The target is a PD-(D/E)XK nuclease superfamily protein from Halanaerobium.

Target sequence: MTEAEMVKICYDKFKVNNNYKNIIREVPFLSRSIDMVLVTHKNEIVSIEFKLKNWKQAIKQALDHKNGADRAYICMPEPPTGFNKLFIEELKERGIGLIEFNPADDAINFIIEAEKNDNRWFPNINSLKDIVNRIANKKIFAI

Starting nanobody, numbered sequentially along the chain: QVQLVESGGGLVQPGRSLRLSCAASGYSISTLLTAWYRQAPGKQRELVASILFATFINYADSVKGRFTISRDNGKNTVYLQMNSLKPEDTAVYYCNVRALKYWGQGTQVTVSS

Folding the sequences together gives this model.
């Protein structure tokens, strides 16, 4: 299973449950691309970084998301030995959430809640919220 | 080292109530998915209720309306309030923190005339 396959499976599942106003993949932010952004019905911006194994890199990338997202998550398949204890400690310390992906049945479960982020970077023009709103508006006009 | 200690089990008559506690020590569980499972003799362990703070509370269909899961972050404790107990609720009840795969030792609940 590749990261791209896991992203697609999760995208399809998030669409079906109708809990989100918008779901956007590959969102440009700070010269990089966020794998997935969920927009809640209360207009919270939730970022998700997907990784198969490299949880240290996943944390680094999720910390970058916190410059613009209200909540930041990492989605990973659980390894056979369980998640690394240092990974879990870093997630809690930094307020990053965890979504468990089960490749056997493609189930996704939120298992650590992300902290609401009050320390967002605030550019006047290119905030993540502004970028997401522009993408969402293009979808509306394309109908 | 994380420890989970279940308590509050016992022998009760049908229709009575019990309150189970799962006290965690050595680690804060306030943002972690925590669940109650039960296992009756000769049966598979089954999910009873789960809580992820703020928005995620789930119950098995067999306990909806009778059982309530809750969390006290100040005591680092998750509770299961069990009302209108039935003989089929007889089991060992276990507490679990999903992300860490920690399990308690269990507390026996017996509902019998």
């Amino acid at each position: 299973m590749t990261e791209a396959e896991m992203v697609k499976i999760c995208y399809d599942k998030f669409k079906v449950n109708n809990n989100y106003k918008n779901i956007i993949r590959e969102v440009p932010f700070l010269s990089r691309s966020i794998d997935m952004v969920l927009v809640t019905h209360k207009n919270e911006i939730v970022s998700i970084e997907f990784k198969l194994k490299n949880w240290k890199q996943a944390i680094k990338q999720a910390l970058d998301h916190k410059n613009g997202a209200d909540r930041a998550y990492i989605c990973m398949p659980e390894p056979p030995t369980g998640f690394n204890k240092l990974f879990i400690e870093e997630l809690k310390e930094r307020g990053i959430g965890l979504i468990e992906f089960n490749p056997a049945d493609d189930a996704i479960n939120f298992i650590i809640e992300a902290e609401k982020n009050d320390n967002r970077w605030f550019p006047n023009i290119n905030s993540l919220k502004d970028i997401v709103n522009r993408i969402a508006n293009k979808k509306i006009f394309a109908i | 080292q994380v420890q989970l200690v279940e308590s509050g089990g016992g022998l009760v008559q049908p229709g009575r109530s019990l309150r189970l506690s799962c006290a965690a020590s050595g680690y804060s569980i306030s943002t972690l998915l925590t669940a109650w499972y039960r296992q009756a003799p000769g049966k598979q362990r089954e999910l009873v209720a789960s809580i992820l703070f703020a928005t995620f509370i789930n119950y098995a269909d067999s306990v909806k309306g009778r059982f309530t899961i809750s969390r006290d972050n100040g005591k680092n404790t998750v509770y299961l309030q069990m009302n209108s107990l039935k003989p089929e609720d007889t089991a060992v009840y276990y507490c679990n923190v999903r992300a860490l795969k920690y399990w308690g030792q269990g507390t026996q609940v017996t509902v019998s005339s």

Nothing here is measured: all structures and effects on binding are model predictions.

Trial 1 is T31N/A99V. The binder's Thr31 in CDR1 hydrogen-bonds to target Lys92 and pairs backbones with target Glu113, while Ala99 in CDR3 touches target Ile112. Compared with the starting design, the mutations produce about equivalent predicted binding. Asn31 adds a bond to the Glu113 backbone and Val99 reaches target Ile88 and Ile111, but binder Leu100 loses Ile88, perhaps offsetting these gains. The starting design remains the current lead.

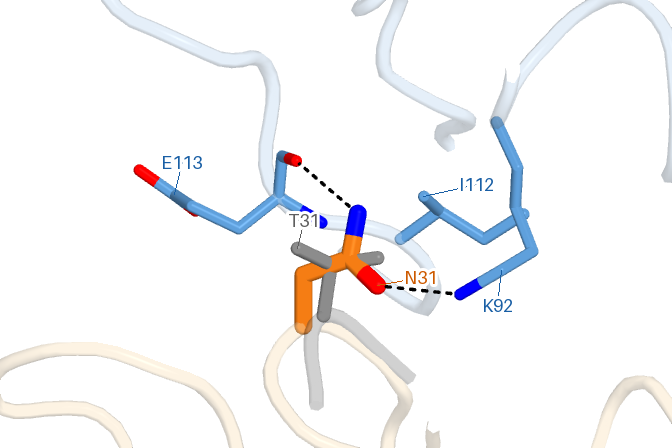
T31N near target Lys92, Ile112 and Glu113, with the old side chain gray, the new one orange and target residues blue. The close-ups each come from a single predicted structure, whose polar contacts are dashed; the discussion ignores those that don't recur across predictions.

Trial 2, F56D/R98T, replaces Phe56 in CDR2, which rests against target Phe110, and Arg98 in CDR3, which salt-bridges target Glu100 and touches Ile111. Bearing these substitutions, the binder is predicted to bind far less strongly. No reliable pose emerges; a charge beside Phe110 or the missing Glu100 partner could be responsible.

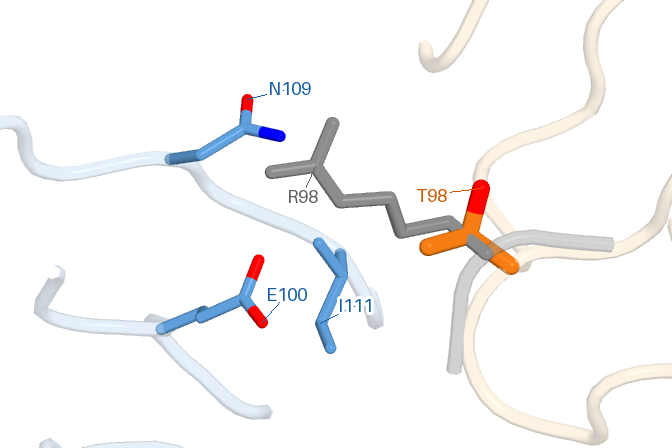
R98T with target Glu100, Asn109 and Ile111.

Trial 3 is L33F/L100V/Y102H. Leu33 meets target Ile111 through both backbone and side chain, Leu100 touches target Ile88, and Tyr102 hydrogen-bonds to target Lys85. Relative to the current lead, the mutations greatly weaken the modelled association. The binder cannot be placed with confidence, leaving the cause unresolved.

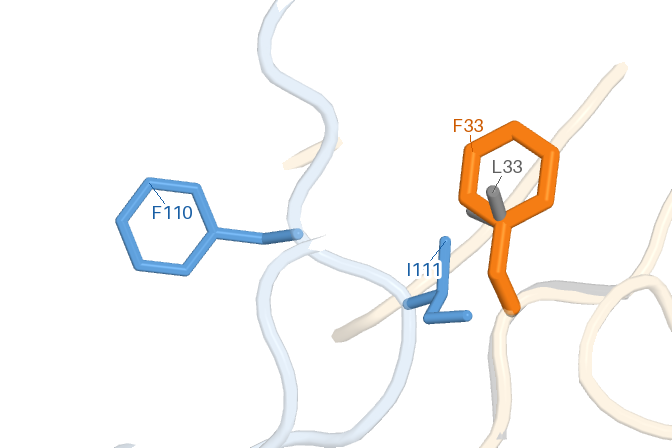
L33F with target Phe110 and Ile111.

Trial 4, T31G/F56N/A99V, changes the residues that contact target Lys92 and Glu113, Phe110, and Ile112, respectively. As a result, predicted affinity increases, and this becomes the current lead. Gly31 keeps only the backbone bond, Asn56 just grazes Phe110, and Val99 spans Ile88, Ile111 and Ile112. Binder Arg98 gains a salt bridge to target Glu78, while Leu100 loses Ile88. Valine suits this hydrophobic patch, but it brought no net gain in trial 1, so credit stays with the combination.

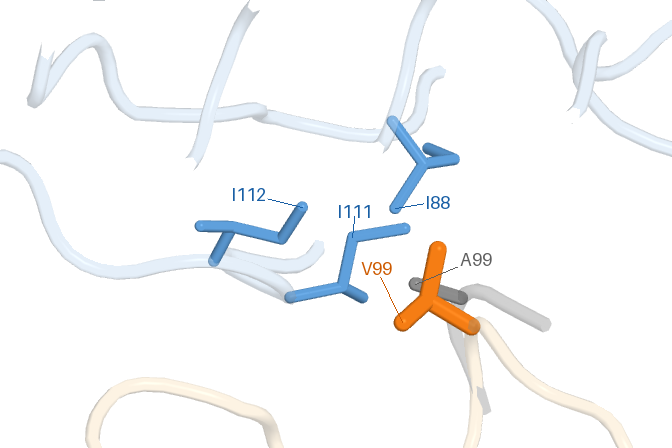
A99V with target Ile88, Ile111 and Ile112.

Trial 5 is S30G/F53T. Ser30 brushes target Lys92, and Phe53 in CDR2 lies against target Glu113. Compared with the current lead, the pair produces tighter predicted binding and is carried forward. The contacts are unchanged. A small polar threonine may suit the exposed glutamate better than a phenyl ring, or glycine may ease the CDR1 turn.

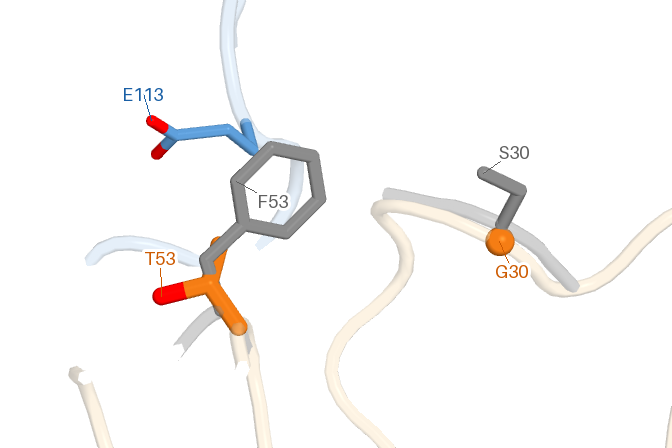
F53T and S30G with target Glu113.

Trial 6, I29Y/T53S, alters Ile29, at the fringe of target Lys92, and Thr53, against target Glu113. With these substitutions, the binder is expected to bind less strongly. Tyr29 stays marginal and Ser53 nearly loses Glu113, although binder Leu32 and Leu100 pick up target Lys92 and Ile88. Threonine's methyl group may provide useful packing.

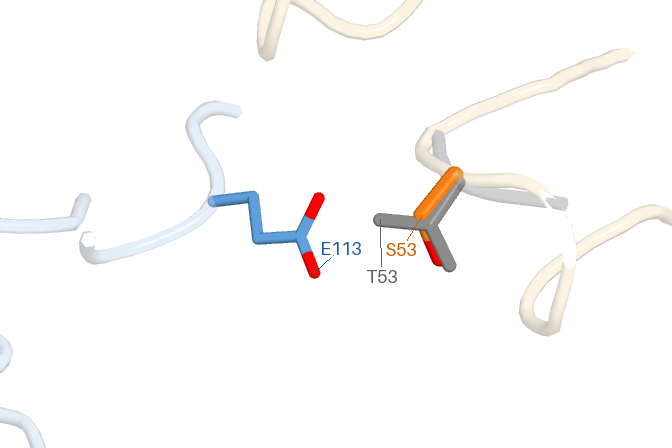
T53S with target Glu113.

Trial 7 is G31T/L33V, at the residues pairing backbones with target Glu113 and Ile111. Relative to the current lead, it sharply weakens the computed association. Both residues keep their contacts, and binder Tyr27 even gains a hydrogen bond to target Glu89, so the contacts do not explain the loss.

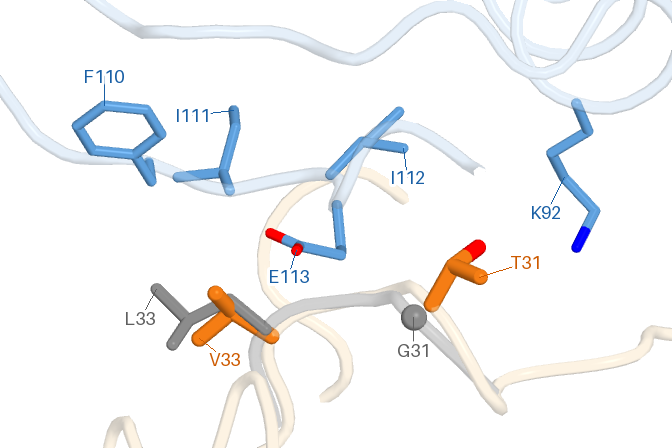
G31T and L33V with target Lys92 and Phe110 through Glu113.

Trial 8 is Y27W/G31R/L32I. Tyr27 leans on target Lys92, Gly31 bonds to the target's Glu113 backbone, and Leu32 touches target Ile112. After these mutations, predicted affinity roughly holds, and the current lead stays. Trp27 adds target Ile88, and Arg31 adds hydrogen bonds and a salt bridge to target Glu115, but Ile32 trades Ile112 for Lys92. Exposed polar contacts may repay little more than the cost of displacing water.

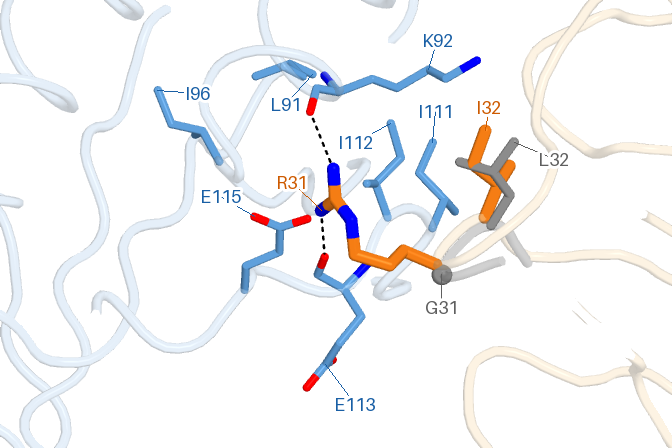
G31R and L32I with target Lys92, Ile112, Glu113, Glu115 and neighbors.

Trial 9 is S28W/L32W/L33W. The Ser28 backbone bonds to target Lys92, while the leucines meet target Ile112 and Ile111. Compared with the current lead, the tryptophans produce far looser predicted binding. No dependable pose is found, plausibly because bulky rings crowd the backbone pairing.

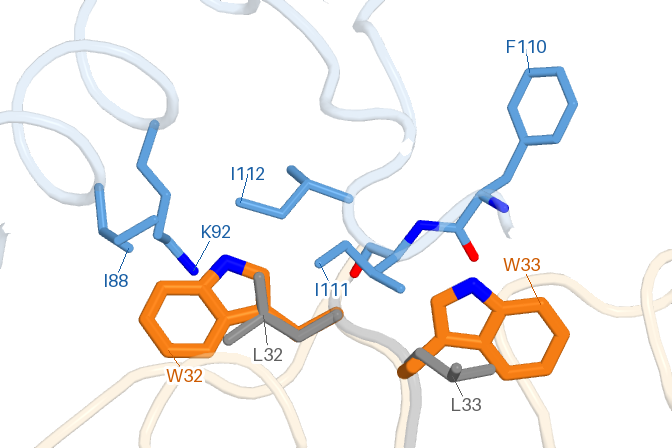
L32W and L33W laid onto the earlier design's pose, with target Ile88, Lys92 and Phe110 through Ile112.

Trial 10 is G31S/L52Y/R98K. Gly31 pairs with target Glu113, Leu52 in CDR2 covers target Phe110 through Glu113, and Arg98 bridges target Glu78 and Glu100. Bearing these changes, the binder is predicted to bind much less strongly. Ser31 keeps the backbone bond and Tyr52 adds hydrogen bonds to target Tyr73 and the Ile112 backbone. However, Lys98 loses Glu78 and binder Thr53 loses Glu113, the latter possibly displaced by the larger ring.

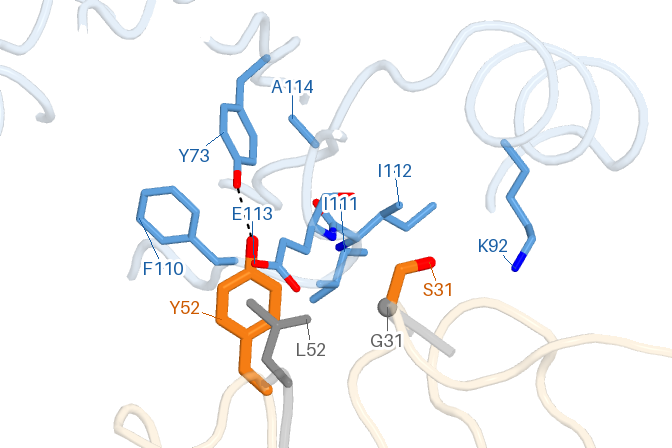
L52Y and G31S with target Tyr73, Lys92 and Phe110 through Ala114.

Trial 11, G31S/L52R, revisits the glycine bonded to target Glu113 and the leucine covering the target's strand. Relative to the current lead, it greatly weakens the modelled association. Arg52 salt-bridges Glu113 and keeps Phe110 but gives up Ile111 and Ile112. Lost hydrophobic packing is a likely cause, though Ser31 is common to this trial and the previous one.

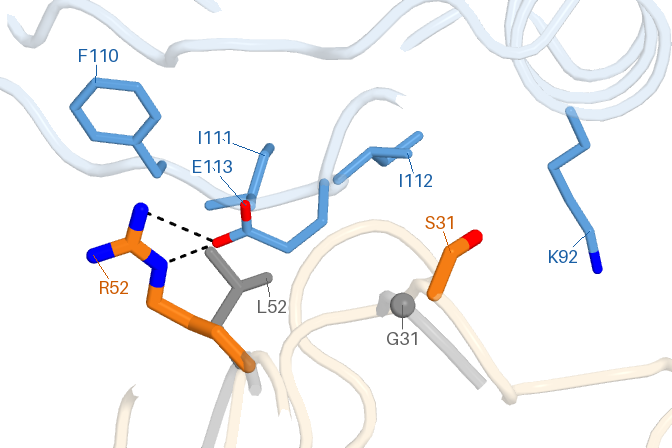
L52R and G31S with target Lys92 and Phe110 through Glu113.

Trial 12, L33I/L52Y, replaces two leucines that both contact target Ile111. As a result, computed affinity decreases steeply, and the pose is uncertain. Isoleucine is as hydrophobic as leucine, which suggests that shape matters at one or both positions.

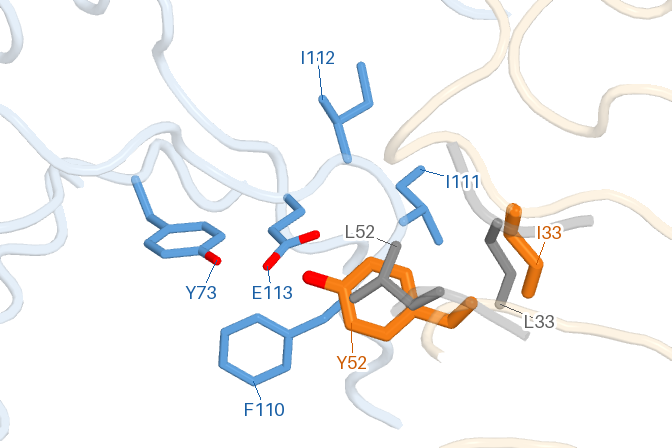
L52Y and L33I with target Tyr73 and Phe110 through Glu113.

Trial 13 is S28R/G30R. Ser28 bonds through its backbone to target Lys92, which Gly30 only skims. Compared with the current lead, the arginines produce about equivalent predicted binding and are not kept. The contacts stay the same, probably because both side chains face solvent.

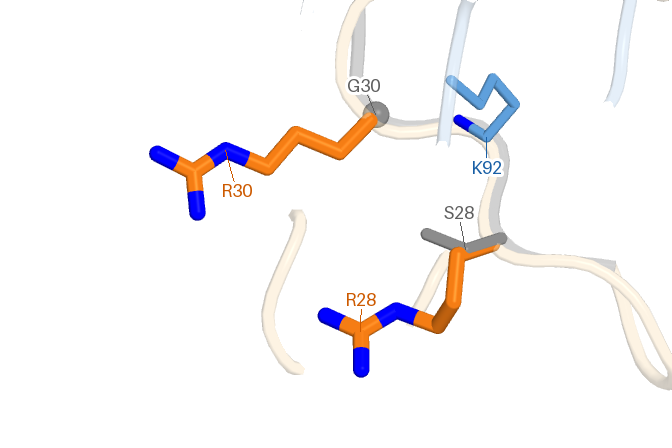
S28R and G30R with target Lys92.

Trial 14, S28D/T34I, changes that same partner of target Lys92 along with Thr34, which has no lasting target contact. With these substitutions, the binder is expected to bind more strongly and becomes the current lead. Asp28 keeps the backbone bond and Ile34 stays off the target, while binder Tyr27 hydrogen-bonds to target Glu89 and Leu100 regains target Ile88. The effect may be indirect, through better seating of the loops.

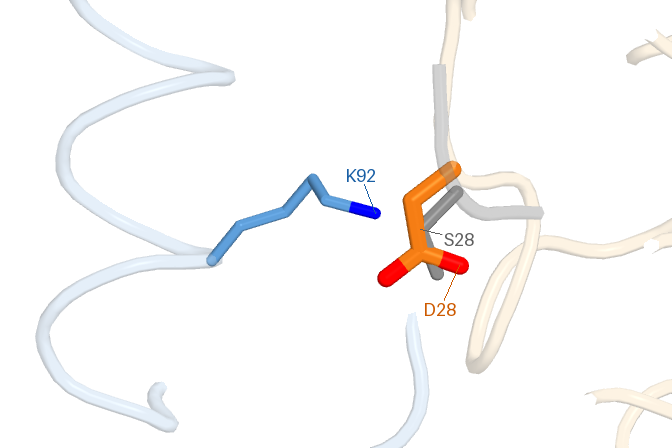
S28D with target Lys92.

Trial 15 is T55D/R98H. Thr55 makes no consistent target contact, and Arg98 at this point salt-bridges target Glu100 and touches Ile111. Relative to the current lead, the pair strengthens the predicted association and is carried forward. Asp55 remains clear of the target; His98 hydrogen-bonds to Glu100 and keeps Ile111. A salt bridge thus seems dispensable, and the compact ring may fit better, though neither mutation is tested alone.

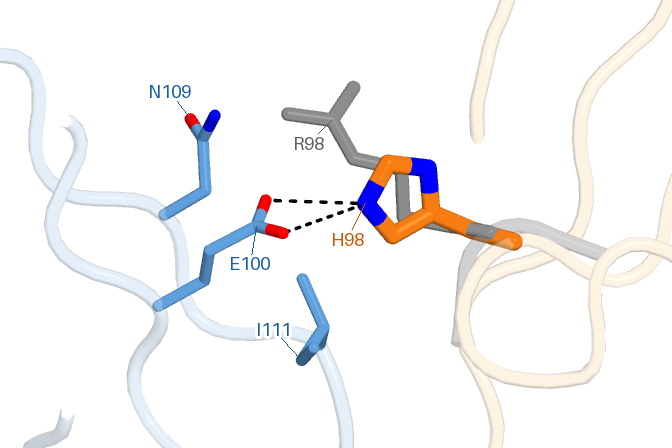
R98H with target Glu100, Asn109 and Ile111.

Trial 16 is L33S/Y102W. Leu33 sits against target Ile111, and Tyr102 now only grazes target Lys85. As a result of the mutations, predicted affinity decreases. Ser33 retains the backbone bond and the Ile111 contact, while Trp102 has no stable partner. Serine probably buries less hydrophobic surface than leucine.

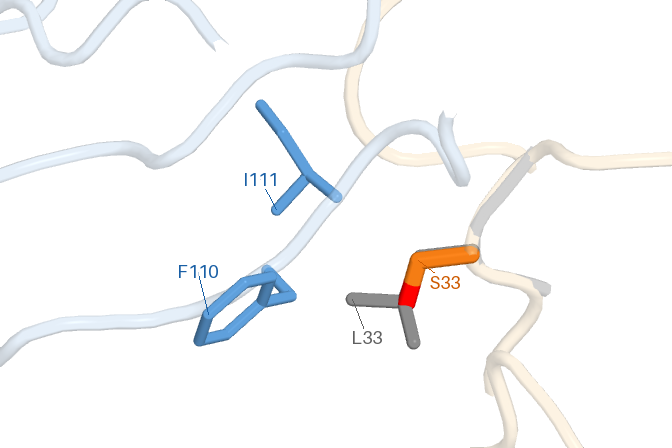
L33S with target Phe110 and Ile111.

Trial 17 is G31P/V99A. Gly31 bonds to the target's Glu113 backbone, and Val99 touches target Ile88, Ile111 and Ile112. Compared with the current lead, the pair produces about equivalent predicted binding and is not adopted. Pro31 keeps the bond and adds target Lys92, Ala99 retains only Ile112, and binder Gly30 loses a backbone bond to Lys92. Proline's packing or rigidity may balance the losses.

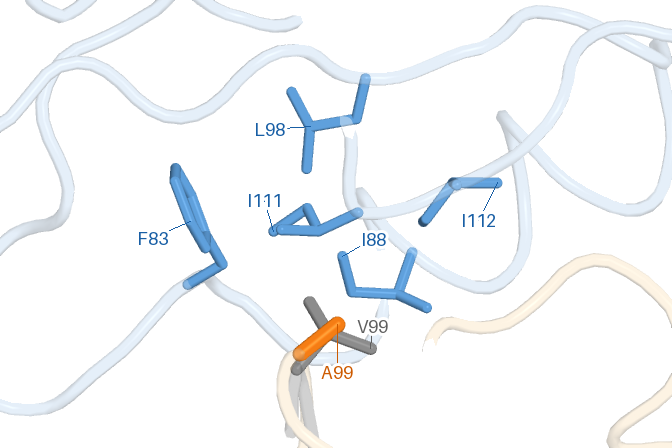
V99A with target Phe83, Ile88, Leu98, Ile111 and Ile112.

Trial 18 is L32V/N56D. Leu32 contacts target Ile112, and Asn56 lies at the edge of target Phe110. Bearing these substitutions, the binder is predicted to bind far less strongly. The pose shifts, Val32 moves to target Lys92, and binder Tyr27 loses target Glu89 and Lys92. Since Ile32 made the same trade in trial 8 without a net loss, Asp56 is suspect, although valine's shorter reach may also matter.

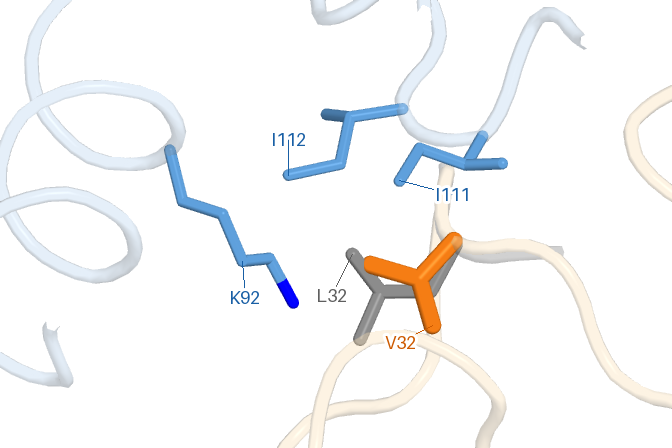
L32V with target Lys92, Ile111 and Ile112.

The best design comes from trial 15 and carries S28D/S30G/T31G/T34I/F53T/T55D/F56N/R98H/A99V. Its interface is modelled with confidence, and its predicted binding is far better than that of the starting nanobody.

Final sequence: QVQLVESGGGLVQPGRSLRLSCAASGYDIGGLLIAWYRQAPGKQRELVASILTADNINYADSVKGRFTISRDNGKNTVYLQMNSLKPEDTAVYYCNVHVLKYWGQGTQVTVSS

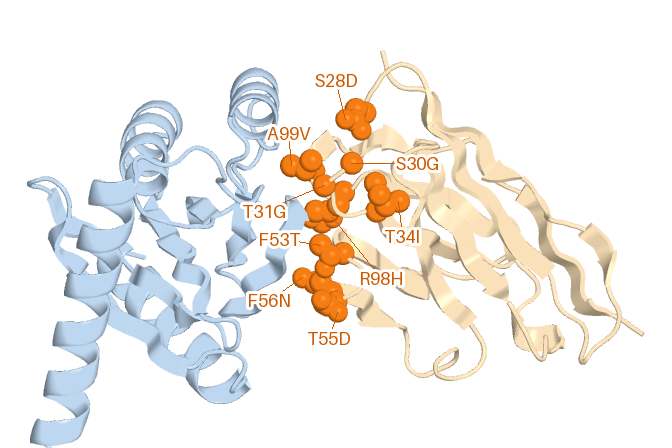
The final complex, with the target pale blue, the binder pale orange and side chains that differ from the start as orange spheres.

The predictions favor a binder that pairs its backbone at positions 31 and 33 with target Glu113 and Ile111 and covers the surrounding hydrophobic surface with aliphatic side chains. That means Leu33 on Ile111, Leu32 on Ile112, Leu52 across Phe110 through Glu113, and Val99 and Leu100 toward Ile88. Glycine serves at 31, although arginine and proline there, or alanine at 99, are tolerated in combination.

Around this core, the favored polar contacts are binder Tyr27 with target Glu89, the backbone at 28 and 30 with target Lys92, His98 with target Glu100, and Lys101 with target Glu78. The small Thr53 sits against target Glu113.

The predictions argue against replacing Leu33 or Leu52 and against aspartate at 56, with the caveat that these changes always came with others. They also give little reason to chase extra hydrogen bonds or salt bridges at the expense of hydrophobic fit.